The target is a putative zinc-binding protein from bacteria, possibly a single domain of it: MNVHSKSLPLIYSCSGCSSAAQMANYIAIQLDRRGDAEMSCIAGVGGNVKSLVRIAISGRPIIAIDGCSLQCVRSCLAKHYVTPTKHILGFVE

The starting binder is a nanobody: DVQLQESGGGLVQAGGSLRLSCAASGSIDDFILVGWWRQAPGKEREFVARILVDDNAKLADSVKGRFTISIDSAENTLALQMNRLKPEDTAVYYCFAILLGEYWGQGTQVTVSS

Predicted structure:
């Protein structure tokens, strides 16, 4: 296994109490805890929190996980002209 | 880069059984989510069953009691055992997995004749 890179992809999950939002959060946490991605805060990006926006626009690869067709994670990122490298939506039941 | 390949589809009479398999290019035990979705002609793709990395399994209400989802770690495959098949089960069945992205197989046709 290769040494951990500082350039791990960022991962953002949608929020909320729906089962799909909770699944998105679960996936993001699993990948973060395994060291495969670094989870960051989508609420901070949506709320224009300076330090969290700076991370989102850093140019690192981004995995975005949305729980429904509203695609709130993608929309928060798009507000700052960020297109995720990977977009996960297919798990929605 | 993950590749998924389904097998085991075909034509079966109502009341019959089929077993679908999905082979993965990576270790199937490492995926955060693996499962089966299906799409009938003219309908949206719908959830059938999935297993999470913590072994939590879920099946759609329409297939509970008839279908069983399982992982064979020795063969590195995901399986869907489909019993008491109905014409309503006719669809293309897709293997689906999540790791650093979402991955879909090509699909395998299941046709249940009355």
């Amino acid at each position: 296994m290769n040494v951990h890179s500082k350039s791990l992809p960022l991962i953002y999950s949608c929020s909320g109490c729906s089962s799909a939002a909770q699944m998105a959060n679960y996936i993001a946490i699993q990948l973060d805890r395994r060291g495969d991605a670094e989870m960051s805060c989508i609420a901070g990006v949506g709320g224009n929190v300076k330090s969290l926006v700076r991370i989102a626009i850093s140019g690192r690869p981004i995995i975005a996980i949305d729980g429904c067709s509203l695609q709130c994670v993608r929309s928060c990122l798009a507000k700052h002209y960020v297109t995720p490298t990977k977009h996960i939506l297919g798990f929605v039941e | 880069d993950v590749q998924l390949q389904e097998s085991g589809g075909g034509l079966v009479q109502a009341g019959g059984s089929l077993r679908l398999s999905c082979a993965a290019s990576g270790s199937i035990d490492d995926f955060i989510l693996v499962g089966w979705w299906r799409q009938a002609p003219g309908k949206e793709r719908e959830f059938v069953a999935r297993i999470l990395v913590d072994d939590n399994a879920k099946l759609a209400d329409s297939v509970k009691g008839r279908f069983t989802i399982s992982i064979d770690s020795a063969e590195n495959t995901l399986a869907l055992q489909m019993n008491r098949l109905k014409p309503e089960d006719t669809a293309v069945y897709y293997c689906f997995a999540i790791l650093l992205g979402e991955y879909w197989g090509q699909g395998t046709q299941v046709t249940v004749s009355s």

The site spans target helix residues M23, Y26, I27, Q30, L31 and R34, strand residues I63 and K86 to I88, and loop residues D36, A37 and L89 to E93. The binder meets it with all three CDR loops and part of its framework. Numbering is sequential along each chain and follows no antibody scheme. Every structure and outcome here comes from computational prediction, not measurement. Each step tries one swap on the working design, the best so far.

Is L to W at position 100 expected to increase the binder's affinity for the target?

Result: No; a large decrease is expected. In CDR3, L100 rests against target L31, D36 and I63. With tryptophan the binder sits differently, and the ring meets target M23, A24, I27, I65, I88 and G90. The leucine's niche probably cannot hold so bulky a group.

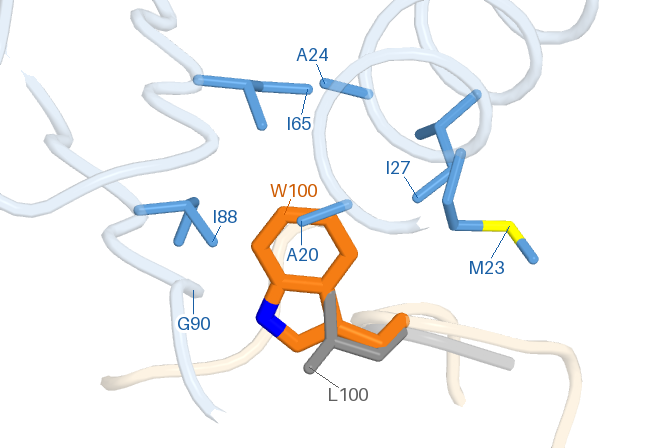
L to W at position 100, overlaid on the variant's pose, with the old side chain gray, the new one orange and target residues, including M23, I27 and I88, blue. Dashes in these pictures mark polar contacts in a single prediction; the text counts only contacts that most of the models share.

Up, down or flat: how does L to K at position 33 affect predicted binding?

Result: Sharply down. L33, in CDR1, only grazes target M23 and F91, and the lysine variant has no reliable docking position. A charge is likely costly to bury beside these two hydrophobic side chains.

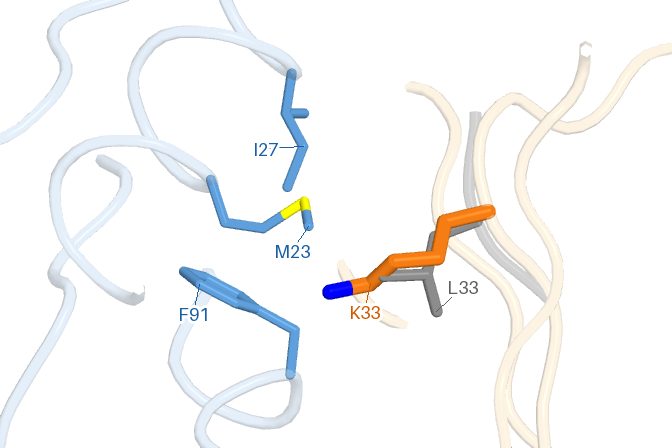
L to K at position 33, laid onto the earlier pose near target M23, I27 and F91.

Does L to M at position 99 compromise predicted binding relative to the working design?

Result: No, it roughly matches it. L99, in CDR3, brushes target L31, R34 and I88, while flexible methionine settles against R34. One nonpolar chain seems to stand in for the other, and the working design keeps leucine.

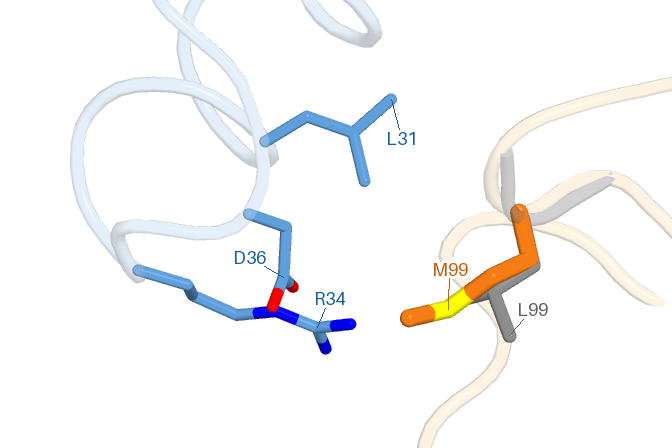
L to M at position 99, with target L31, R34 and D36.

Does D to G at position 54 cost us anything in predicted binding?

Result: Yes, a great deal. D54, in CDR2, makes only slight contact with target Y26. Glycine holds no steady contact, and the binder docks differently. So small a lost contact hardly explains the drop; glycine may loosen the loop.

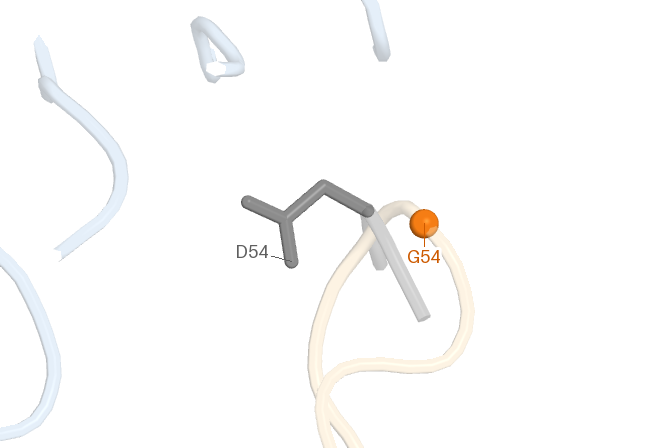
D to G at position 54, overlaid on the variant's pose, with no target residue close enough to draw.

Is E to S at position 102 expected to strengthen binding?

Result: No; a large loss is expected. E102, in CDR3, lies against target I88 and hydrogen-bonds to the backbone of target L89 and G90. With serine, no dependable pose emerges. Its short side chain probably cannot reach that backbone.

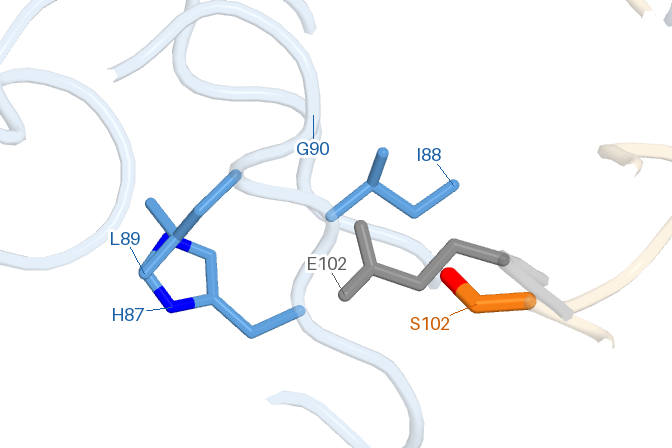
E to S at position 102, beside target H87 to G90.

Does G to V at position 101 send predicted binding up, down or neither?

Result: Far down. G101, in CDR3, sits just within reach of target I88. The valine variant binds in another orientation, with V101 skimming target M23. Glycine allows backbone angles that other residues resist, and this loop may need them.

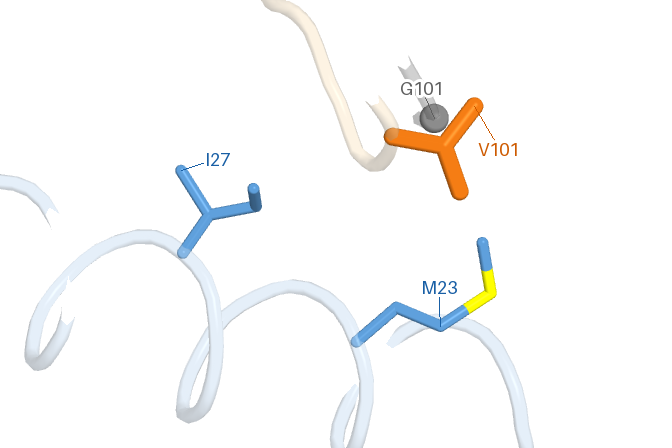
G to V at position 101, overlaid on the variant's pose near target M23 and I27.

Does F to R at position 96 compromise modelled binding?

Result: Yes, severely. F96, in CDR3, covers target G90 and F91. Arginine removes that aromatic contact and, in an altered pose, ends up near target R34, another positive charge. The original patch appears to favor a nonpolar partner.

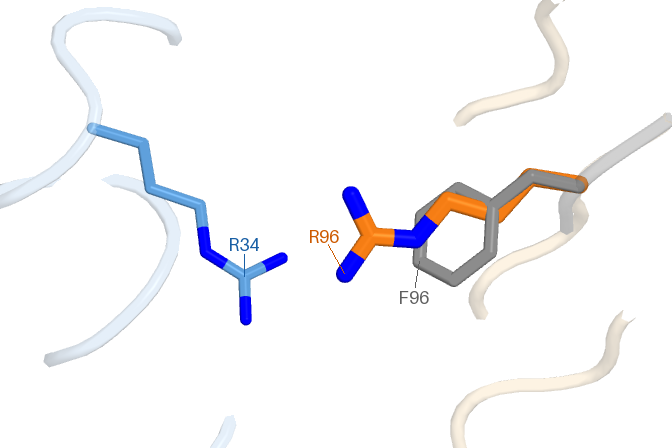
F to R at position 96, overlaid on the variant's pose near target R34.

Does L to V at position 99 carry a cost in predicted binding?

Result: Yes, a heavy one. Leucine's light contacts with target L31, R34 and I88 give way to a complex too uncertain to interpret. Since methionine is tolerated, valine's shortness or its branching next to the backbone may be the problem.

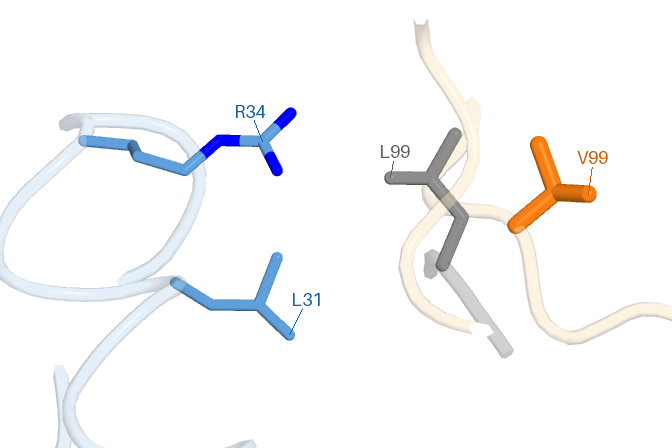
L to V at position 99, with target L31 and R34.

Is L to N at position 52 expected to raise affinity?

Result: No; a steep fall is expected. L52, in CDR2, nestles against target M23 and Y26, and the asparagine variant finds no convincing placement. Although similar in size, a polar amide is probably a poor partner for this greasy helix surface.

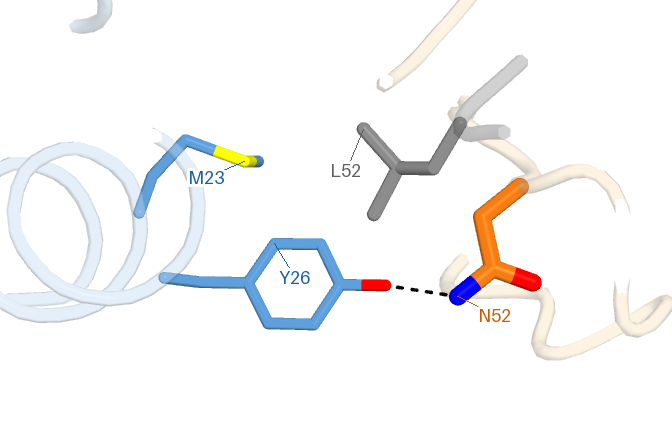
L to N at position 52, with target M23 and Y26.

Up, down or flat: what does I to L at position 98 do to predicted binding?

Result: Down, by a wide margin. Both residues contact target I27, I88 and F91 from CDR3. Elsewhere, however, binder V53 loses target Q30 and binder F96 loses target G90. Moving one methyl branch may be enough to disturb how the surfaces fit.

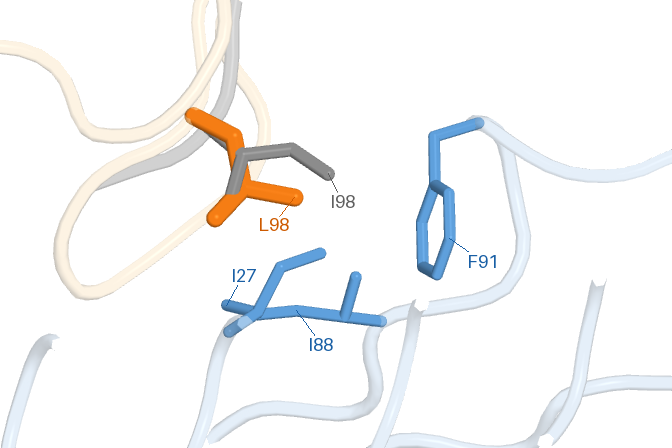
I to L at position 98, among target I27, I88 and F91.

Does D to E at position 30 compromise predicted binding?

Result: No, the two are about level. Binder D30, in CDR1, makes a backbone hydrogen bond with target R34. The longer glutamate keeps it and adds a salt bridge to R34, perhaps worth little because water competes for both charges. Aspartate stays.

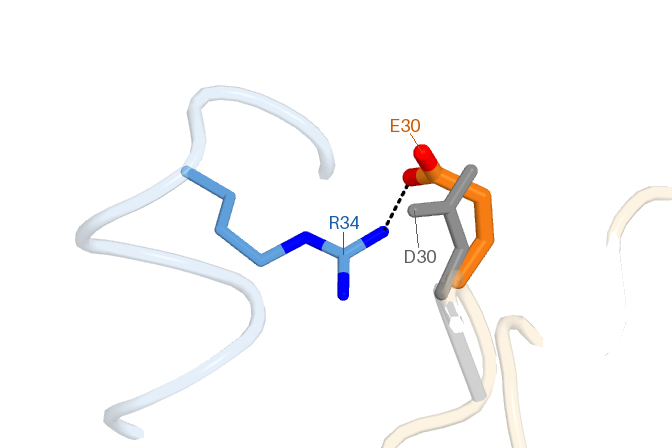
D to E at position 30, with target R34.

Does E to Q at position 102 cost any predicted binding?

Result: Yes, a lot is lost. Glutamine keeps the contact with target I88 and the hydrogen bond to L89, but drops the one to G90. Binder L33, W37 and F47 gain contacts with target M23, G90 and V92 respectively, while binder V53 and F96 lose target Q30 and G90. Glutamate can accept hydrogen bonds on both oxygens, which may explain why neither glutamine nor serine replaces it.

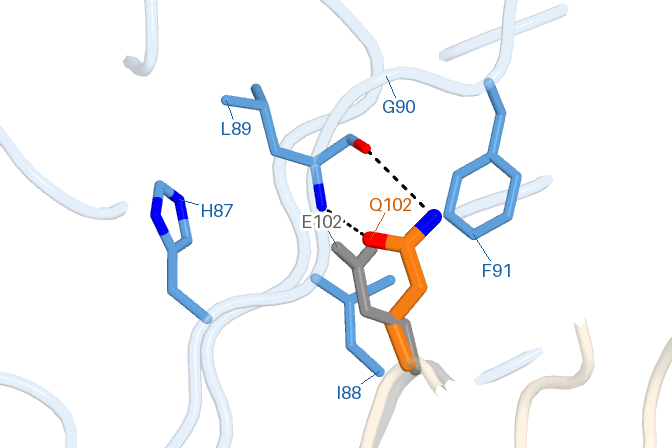
E to Q at position 102, beside target H87 to F91.

Is L to Y at position 99 expected to increase affinity?

Result: Yes, an increase is expected. Where leucine only brushes the surface, tyrosine lies against target L31 and D36 and hydrogen-bonds to D36, although binder V53 loses target Q30. Reach seems to matter here: valine falls short, leucine and methionine suffice, and tyrosine adds a polar tip suited to the aspartate. Y99 joins the working design.

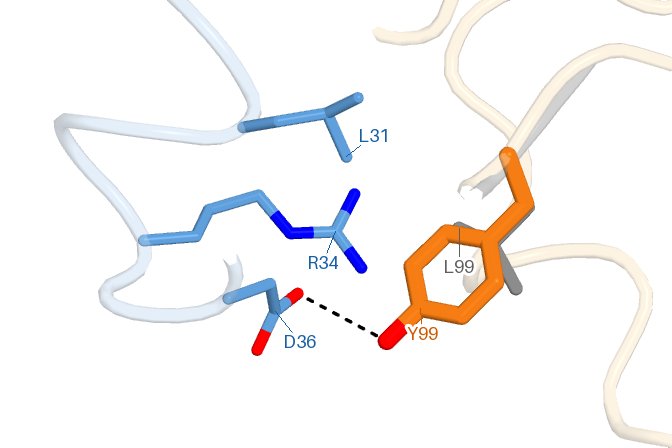
L to Y at position 99, with target L31, R34 and D36.

Up, down or flat: where does G to Y at position 101 take predicted binding?

Result: Steeply down from the design carrying Y99. In place of glycine's faint contact with target I88, tyrosine leans on target K86. Binder Y99 gains target R34, but binder F96 loses target G90. As with valine, a side chain here may distort CDR3, outweighing the new contacts.

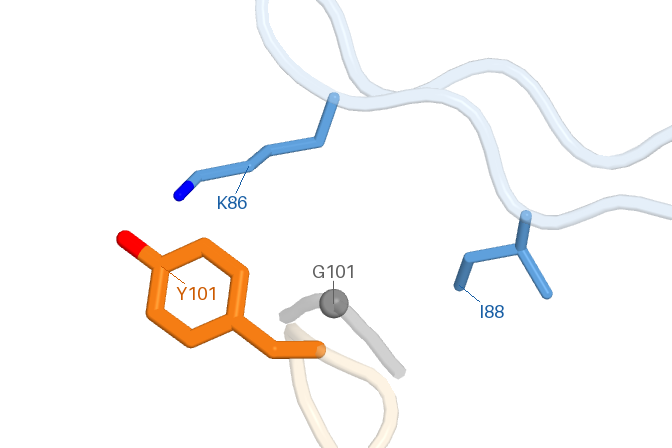
G to Y at position 101, with target K86 and I88.

Does L to F at position 33 compromise predicted binding?

Result: No, it is an improvement. Phenylalanine turns leucine's glancing contacts with target M23 and F91 into full ones, and binder V53 regains target Q30. The larger ring likely fills a hydrophobic gap, consistent with the poor showing of lysine. F33 joins Y99 in the working design.

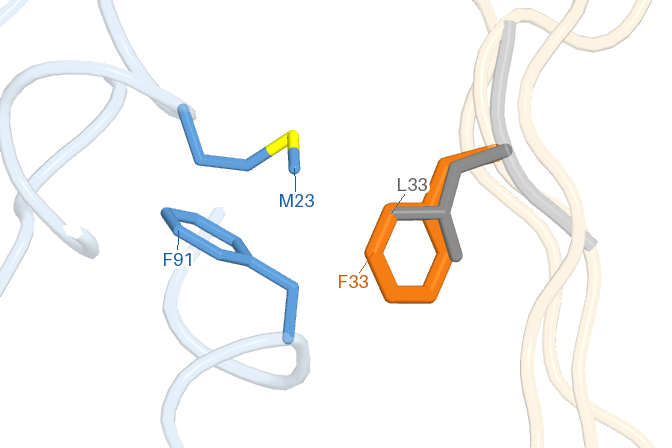
L to F at position 33, with target M23 and F91.

Does G to R at position 101 cost us anything in predicted binding?

Result: Yes, the loss is large. Glycine now lies at the edge of target K86 and I88. Arginine finds no lasting partner, and the binder adopts another pose. Branched, aromatic and charged replacements all fare badly, suggesting a need for glycine's small size or backbone freedom. G101 stays.

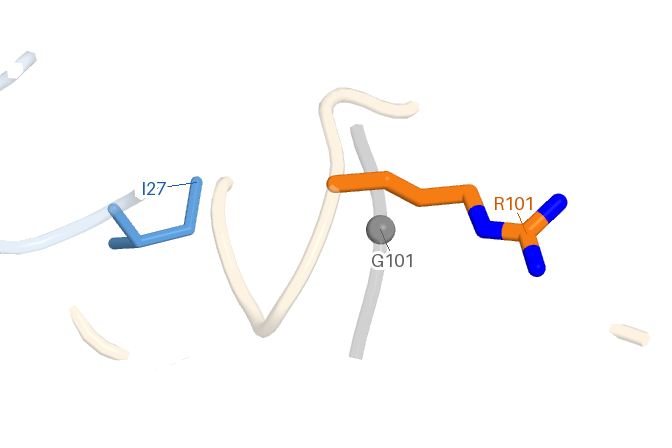
G to R at position 101, overlaid on the variant's pose near target I27.

The best design overall carries L to Y at position 99 and L to F at position 33. It has a confidently modelled interface and is predicted to bind far better than the start: DVQLQESGGGLVQAGGSLRLSCAASGSIDDFIFVGWWRQAPGKEREFVARILVDDNAKLADSVKGRFTISIDSAENTLALQMNRLKPEDTAVYYCFAIYLGEYWGQGTQVTVSS

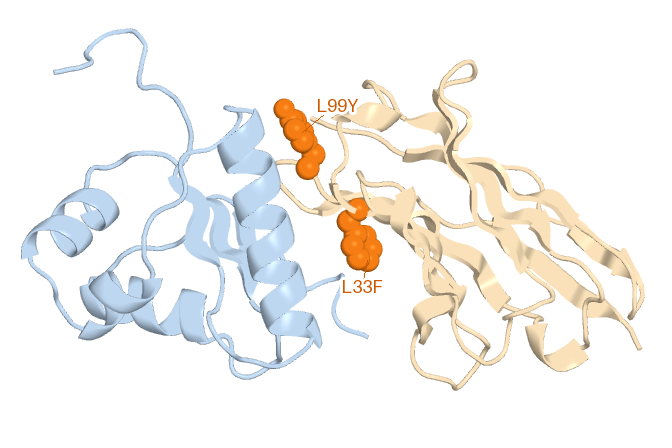
The whole final complex, with the target pale blue, the binder pale orange and the changed side chains, F33 and Y99, as orange spheres.

What does this target want from a binder? The predictions favor a closely fitted hydrophobic core: phenylalanine at binder position 33 against target M23 and F91, leucine at 52 against M23 and Y26, phenylalanine at 96 over G90 and F91, isoleucine at 98 among I27, I88 and F91, and leucine at 100 against L31, D36 and I63. They also favor two polar anchors, tyrosine at 99 for target D36 and glutamate at 102 for the backbone of target L89 and G90. Glycine at 101 and aspartate at 54 are worth keeping despite their slight contacts, while position 30 accepts either acidic residue.

Other contacts in the final model go untested. Binder I32 spans the target helix from Y26 to R34, binder W37 and F47 meet the target's F91 to E93 stretch, and binder D1 and K58 form salt bridges with target K86 and E93 respectively.

The predictions argue against positive charge at binder positions 33 and 96, a polar amide at 52, tryptophan's bulk at 100, short valine at 99 and added side chains at 101. Even mild-looking swaps, leucine at 98 or glutamine at 102, are strongly disfavored. Both predicted gains come from placing an aromatic ring where a leucine only just reaches the target.